The target is the toxin Doc from Acidimicrobiaceae: MTRYIDLADFLIIAEAVLGIDAKVLARSVRIDLAESALYSPSSSFDGIEFYQGFALKAAVLVMHLVKNHPLPDGNKRSSYVCLREFVHRNNYTWKTGANDEIVSTMIKVASDDITLEELTKWISSRILPA

The starting nanobody, numbered sequentially along its chain: QVQLVESGGSLVQPGGSLRLSCAASGRTFSNLFMGWFRQAPGKEREFVAAIDWFLGISNYADSAKGRFTLSRDNTKNTVYLQMNSLKPDDTAVYYCAAGQGSGDVSRAERYDYWGQGTQVTVSS

Folding the sequences together gives this model.
């Protein structure tokens, strides 16, 4: 059973990234955009998961968070930390590679220079069973 | 805030094809799920297909799989439903809908905005 990142989790992560208290941050966050991005990976149709596979769900989470831009700042960093947390709470280990590859990948997400399939493959190559 | 206008419905013969369009206005398509539903006379509205607007991933009701294809055009804020191999029981008013997509996107209750519908009739 997949354990998803919820709004409370996201605000704690964003607090750590931005250095702003989570309760104060909750007043400045675009809540509707955050919830849309956080909850969409769990979407279903007729009792069937809309996004099948853990790596695909993780890619959807990252793409929606980066593109929806729910924070005033730190959306790429917060999305990457959310990705790491999503991986770890679901009993995977994240295989950290070079920092420049991580940064360039997150920039490509923001600029539409990476497809969902490519991001899914990138994530899949970086997760190992815990 | 979001306005949806369907077009492309017409009379076709069995085995024929149609492409329905759903043009959206009032905001960008970021973070929207778009759905197509249909309603035949005397029946409840039934799910046909849904697409994650931003990511382009689509899923289909069993009655539509293999015959219908969703696509979208970001530059025109438009979703297309290509319907092939049409059968008489595809006859219905087709509705386009938009929502945030949390939960079961085959459920009409998950959609906040609806078009007025376009009639598709499949008859010899």
């Amino acid at each position: 059973m997949t354990r998803y990142i919820d709004l409370a989790d996201f605000l704690i992560i964003a607090e750590a990234v931005l250095g702003i208290d989570a309760k104060v941050l909750a007043r400045s966050v675009r809540i509707d955009l955050a919830e849309s991005a956080l909850y969409s990976p769990s979407s279903s149709f007729d009792g069937i998961e809309f996004y099948q596979g853990f790596a695909l769900k993780a890619a959807v989470l990252v793409m929606h968070l980066v593109k929806n831009h729910p924070l005033p700042d730190g959306n790429k960093r917060s999305s990457y930390v959310c990705l790491r947390e999503f991986v770890h709470r679901n009993n995977y280990t994240w295989k950290t590679g070079a920092n420049d590859e991580i940064v360039s990948t997150m920039i490509k997400v923001a600029s539409d220079d990476i497809t969902l399939e490519e991001l899914t493959k990138w994530i899949s190559s970086r997760i190992l069973p815990a | 805030q979001v306005q949806l206008v369907e077009s492309g419905g017409s009379l076709v013969q069995p085995g024929g094809s149609l492409r329905l369009s759903c043009a959206a206005s009032g905001r960008t398509f970021s973070n929207l799920f778009m759905g197509w539903f249909r309603q035949a006379p005397g029946k409840e509205r039934e799910f046909v297909a849904a697409i994650d607007w931003f990511l382009g991933i689509s899923n289909y009701a069993d009655s539509a799989k293999g015959r219908f294809t969703l696509s979208r055009d970001n530059t025109k804020n438009t979703v297309y439903l290509q319907m092939n191999s049409l059968k008489p029981d595809d006859t219905a008013v087709y509705y386009c809908a938009a929502g945030q997509g949390s939960g079961d996107v085959s459920r009409a209750e998950r959609y906040d905005y609806w078009g007025q519908g376009t009639q598709v009739t499949v008859s010899s």

All structures and binding effects here are computed, not measured.

Round 1 puts asparagine in place of both Ser102 and Ser106 in the binder's CDR3. Predicted binding is greatly reduced, and no reliable pose emerges. Ser102 only grazes the target, but Ser106 rests against target Phe45 and Asp46 and hydrogen-bonds to the latter's backbone, a bond a longer amide may not preserve. The starting design remains the incumbent, the best so far and the basis for each round until displaced.

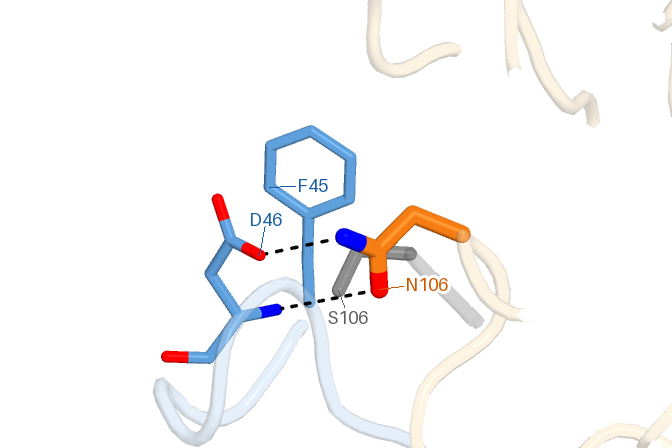
Asparagine in place of Ser106 near target Phe45 and Asp46, with the old side chain gray, the new one orange and target residues blue. The close-ups each come from a single predicted structure, whose polar contacts are dashed; the text follows the consensus of the predictions, so the two can differ.

Round 2 tries phenylalanine in place of Asn31 in CDR1 and glycine in place of Asp104 in CDR3. The variant comes out far behind in the prediction, with its placement uncertain. Asn31 has no stable contact to lose, whereas glycine removes a side chain that lies against target Phe45 and bonds to the Asp46 backbone.

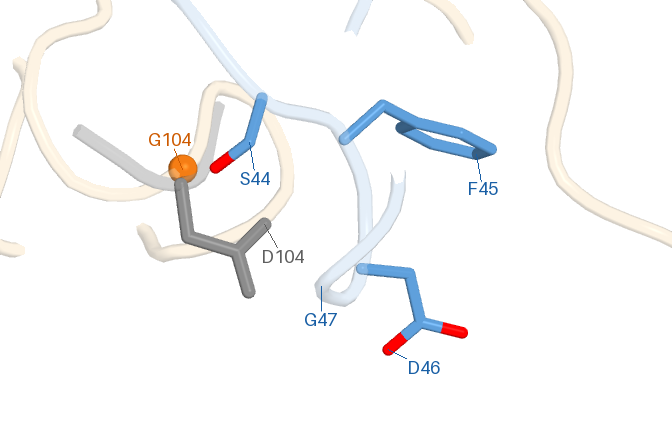
Glycine in place of Asp104, beside target Phe45 and Asp46.

With asparagine in place of Gly103 and histidine in place of Ser106, round 3 is predicted to bind much more weakly. Gly103 makes a backbone-to-backbone hydrogen bond with target Ser44. Added bulk at either position could disturb this close approach, though the pose is too uncertain to tell.

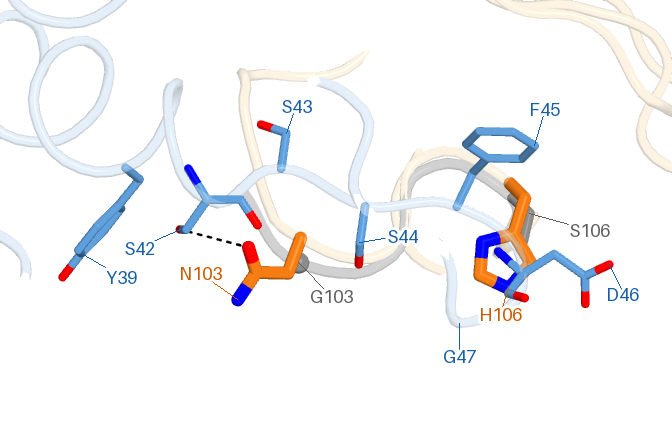
Histidine in place of Ser106 and asparagine in place of Gly103, along target Ser43 to Asp46.

Round 4 brings arginine in place of Asn31 and asparagine in place of Asp104. Predicted binding is reduced, without a dependable pose. Asparagine keeps aspartate's shape beside target Phe45 and Asp46 but changes its charge and hydrogen bonding. That may matter, or the long arginine may be responsible.

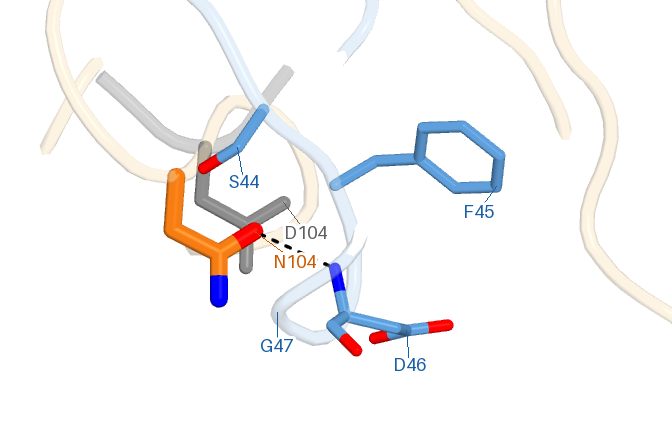
Asparagine in place of Asp104, near target Phe45 and Asp46.

In round 5, leucine goes in place of Asn59 in CDR2 and isoleucine in place of Val105. The modelled interface deteriorates sharply and loses its defined pose. Both original residues touch target Phe50, and Asn59 also bonds to its backbone. Leucine's side chain cannot make that bond, and isoleucine may crowd the ring.

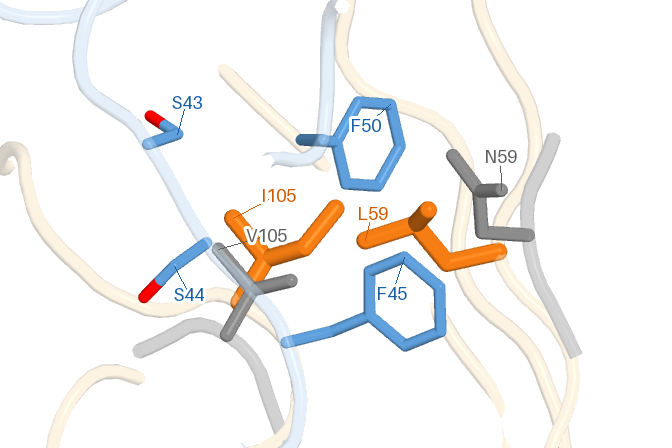
Isoleucine in place of Val105 and leucine in place of Asn59, overlaid on the incumbent's pose near target Phe45 and Phe50.

Round 6 pairs histidine in place of Ser102 with asparagine in place of Gly103. It comes out behind in the prediction, with no trustworthy placement. Both replacements enlarge a stretch running close to target Tyr39, Ser43 and Ser44, where room may be scarce.

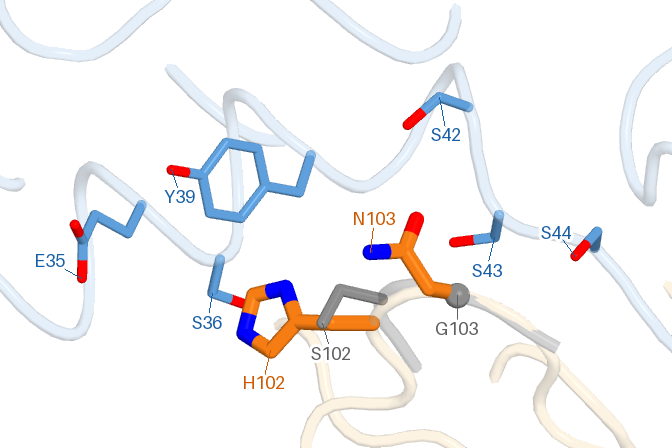
Histidine in place of Ser102 and asparagine in place of Gly103, near target Tyr39, Ser43 and Ser44.

For round 7, the binder takes isoleucine in place of Phe33 in CDR1 and asparagine in place of Leu55 in CDR2. Predicted binding falls steeply, leaving the pose unresolved. Phe33 meets the rings of target Phe50 and Tyr51, while Leu55 nestles among target Val60, Met63, His64 and Leu116. Losing an aromatic partner and putting an amide in a largely hydrophobic patch could both be costly.

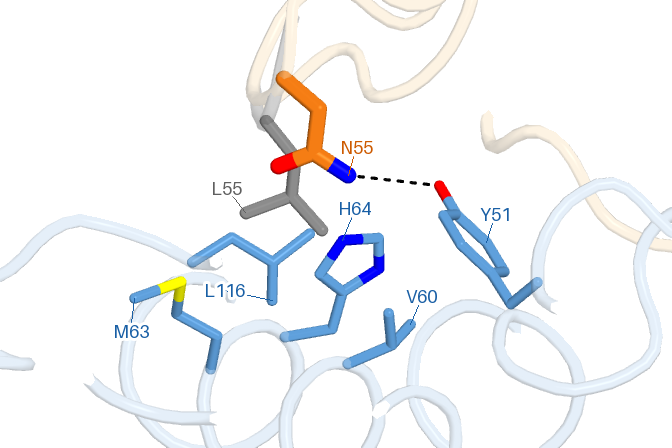
Asparagine in place of Leu55, among target Val60, Met63, His64 and Leu116.

Round 8 uses aspartate in place of the binder's Ala50 in CDR2 and threonine in place of Ser102. The modelled interface deteriorates greatly, and no convincing pose remains. The original contacts are faint and explain little, although a charge next to target Phe50 could be hard to accommodate.

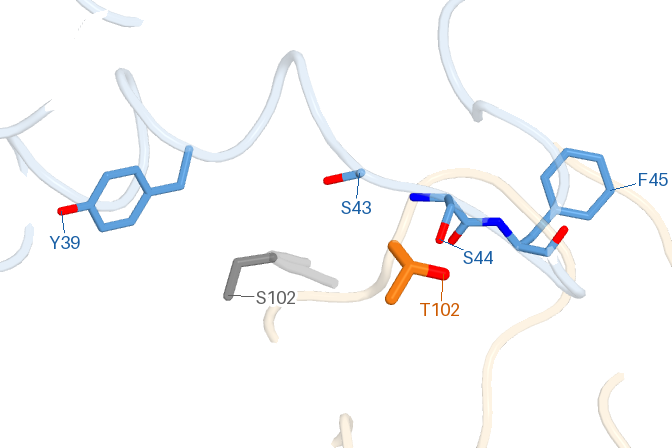
Threonine in place of Ser102, overlaid on the incumbent's pose near target Tyr39 and Ser43.

Asparagine in place of both Leu55 and Ser106 makes up round 9, which is predicted to bind far more weakly. Its placement is uncertain. It plausibly disturbs both the hydrophobic contact around target Val60 and the hydrogen bond at target Asp46.

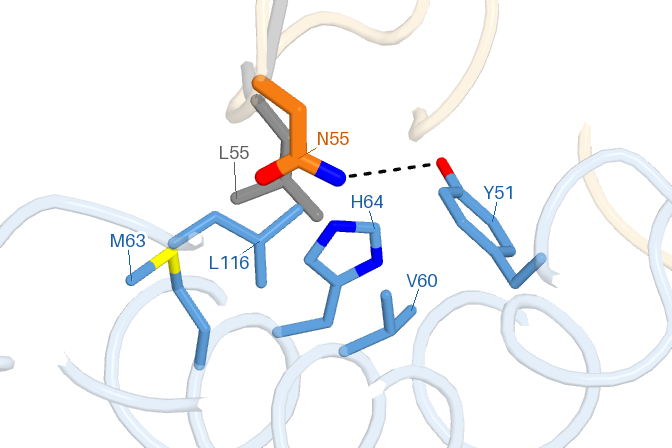
Asparagine in place of Leu55, beside target Val60, Met63 and Leu116.

Round 10 introduces tryptophan in place of Leu55 and lysine in place of Ser106. Predicted binding is much reduced, with no settled pose. Tryptophan is hydrophobic but may be too large for leucine's site, and lysine lacks the short hydroxyl that serine offers target Asp46.

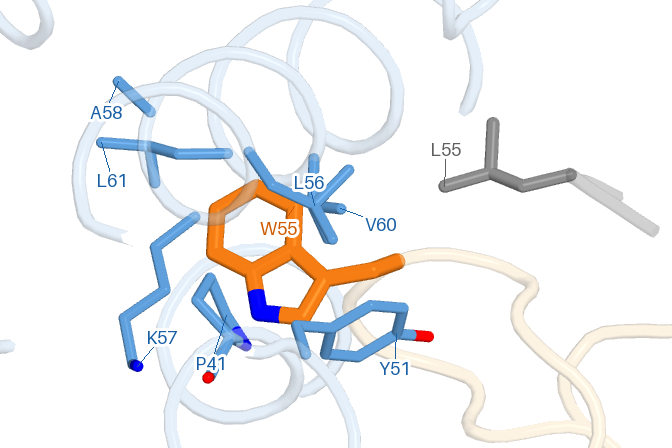
Tryptophan in place of Leu55, overlaid on the incumbent's pose near target Tyr51, Leu56 and Val60.

Round 11 puts leucine in place of both Phe54 and Ile57 in CDR2. The modelled interface improves greatly, and this variant becomes the incumbent. Leu54 keeps phenylalanine's contact with target Lys67 and also reaches His64. Leu57 touches target Phe50, Tyr51 and Leu116, as isoleucine did. A better fit with the same nonpolar chemistry is a plausible reason, but neither replacement can be credited alone.

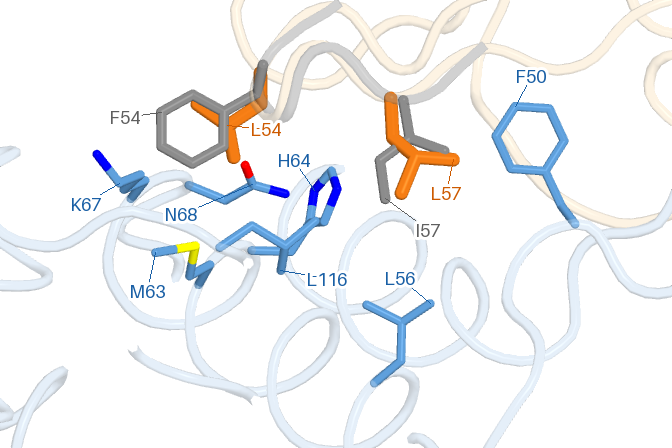
Leucine in place of Ile57 and Phe54, near target Phe50, His64, Lys67 and Leu116.

Round 12 tests glycine in place of Val105 and arginine in place of Ser106. Predicted binding is reduced, so the incumbent stays. Gly105 keeps the backbone bond to target Ser44 but loses valine's contact with Phe50. Arg106 still touches target Phe45 and Asp46, yet forms neither serine's hydrogen bonds to Asp46 nor a salt bridge. Elsewhere, the binder gains contacts with target Ser43 and Phe45 but loses packing on Tyr51 and the bond from its Asn59, suggesting a shifted fit.

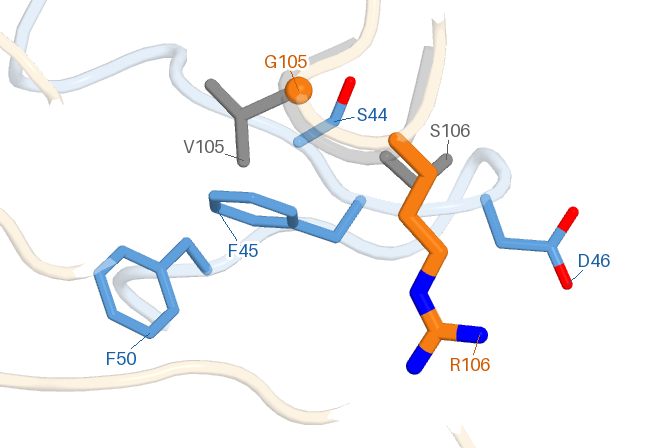
Arginine in place of Ser106 and glycine in place of Val105, near target Ser44, Phe45, Asp46 and Phe50.

With serine in place of Phe29 in CDR1 and alanine in place of Ser102, round 13 comes out ahead in the prediction, and both are carried forward. Ser29 reaches target Asn68, whereas phenylalanine had no lasting contact. Ala102 lies against target Tyr39 as serine did. The binder's Leu32 gains contacts with target Ser36 and His64, although its Asn31 loses a bond to Ser36, so CDR1 may have resettled.

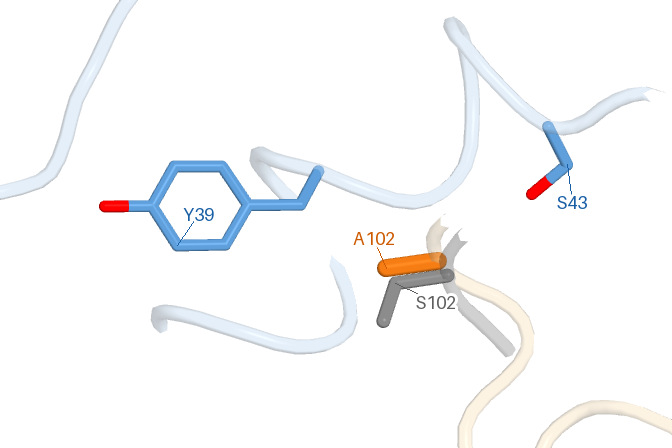
Alanine in place of Ser102, beside target Tyr39 and Ser43.

Round 14 places glutamine in place of Leu54 and phenylalanine in place of Asn59. The variant is predicted to bind much more weakly and has no reliable pose. Glutamine makes the contact with target His64 and Lys67 more polar. Phenylalanine, like leucine earlier, cannot supply Asn59's bond to the target Phe50 backbone.

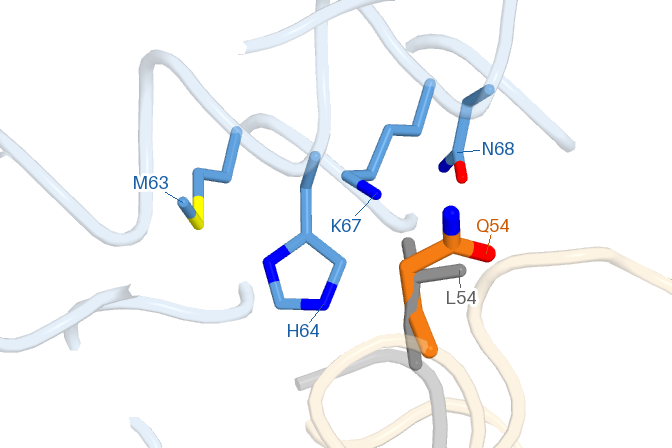
Glutamine in place of Leu54, near target His64 and Lys67.

Round 15 adds leucine in place of Gly99 and arginine in place of Gln100 in CDR3. Predicted binding is improved, giving a new incumbent. Gln100 only brushed target Asp32 and Ser36, whereas Arg100 forms a salt bridge with Asp32. Leu99, like glycine, has no stable target contact, though it could shape the loop. CDR3 also gains contacts with target Ser40, Ser43 and Phe45, while its Asp104 loses the bond to Asp46. The salt bridge is a likely contributor but is not tested alone.

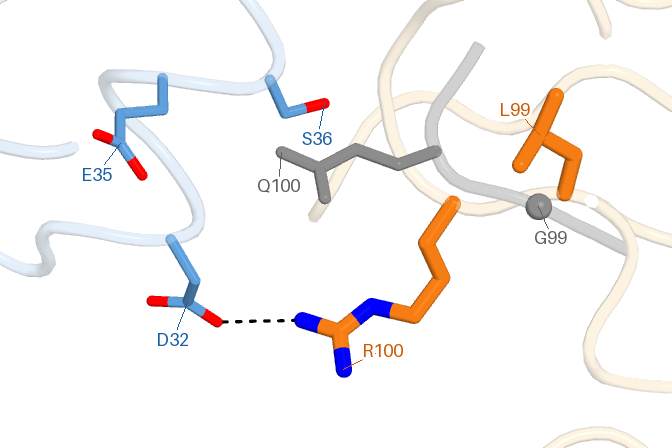
Arginine in place of Gln100 and leucine in place of Gly99, near target Asp32 and Ser36.

In round 16, asparagine stands in place of the binder's Phe33 and tryptophan in place of Leu55. The modelled interface deteriorates severely, with no clear pose. The ring that met target Ser43, Phe50 and Tyr51 is gone, and tryptophan may again overfill the site by target Val60.

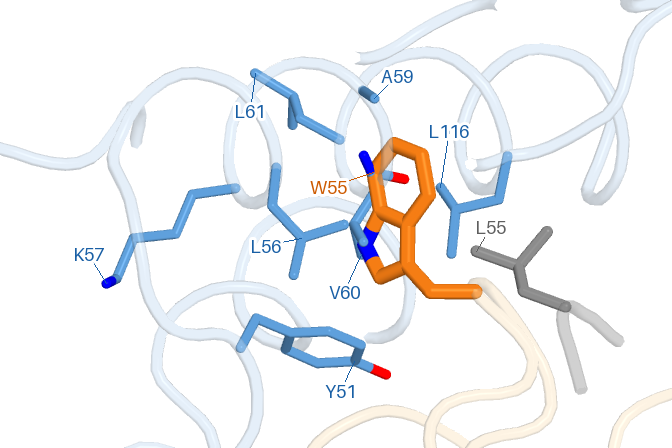
Tryptophan in place of Leu55, overlaid on the incumbent's pose near target Tyr51, Val60 and Leu116.

Round 17 combines threonine in place of Ser29 with tryptophan in place of the binder's Ala50. It comes out far behind in the prediction, its placement undetermined. Ser29 only skims target Leu33, Lys67 and Asn68, and alanine's light touch on target Phe50 may leave no room for a large ring.

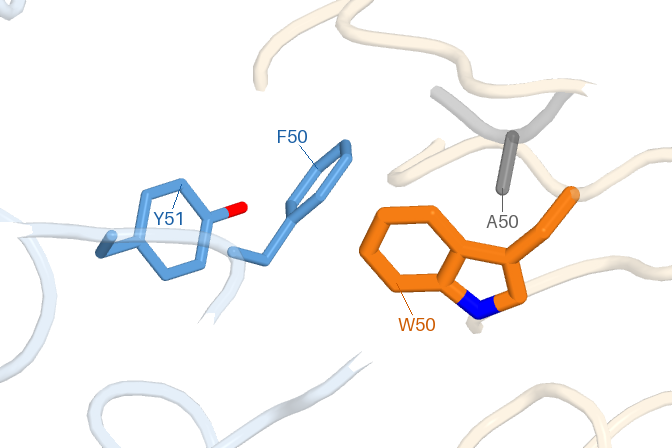
Tryptophan in place of the binder's Ala50, near target Phe50 and Tyr51.

The best design is that of round 15, carrying Ser29, Leu54, Leu57, Leu99, Arg100 and Ala102. Its modelled interface is confident, and it is predicted to bind far more tightly than the start: QVQLVESGGSLVQPGGSLRLSCAASGRTSSNLFMGWFRQAPGKEREFVAAIDWLLGLSNYADSAKGRFTLSRDNTKNTVYLQMNSLKPDDTAVYYCAALRGAGDVSRAERYDYWGQGTQVTVSS

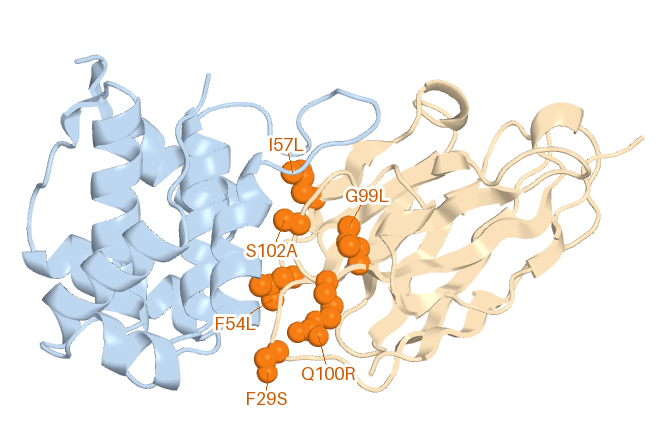
The final complex, with the target pale blue, the binder pale orange and side chains that differ from the start as orange spheres.

Against Doc, the predictions favor well-fitted nonpolar side chains: binder Phe33 and Leu57 on target Phe50 and Tyr51, Val105 on target Phe45 and Phe50, Leu55 among target Val60, Met63, His64 and Leu116, and Leu54 against target Lys67. Polar binder residues anchor this packing, with Asp52 bonding to target Tyr51 and His64, Asn59 to the target Phe50 backbone, Asn31 to target Asn68, and Arg100 pairing with target Asp32. A compact CDR3 is also favored, with Ala102 against target Tyr39, the backbones of Gly103 and Val105 bonded to target Ser44, and Ser106 bonded to target Asp46.

The predictions disfavor larger side chains at binder positions 50, 102, 103 and 106, polar or oversized ones at 55, and loss of the ring at 33 or the amide at 59. Since every round changes two residues, these single-position preferences remain inferences.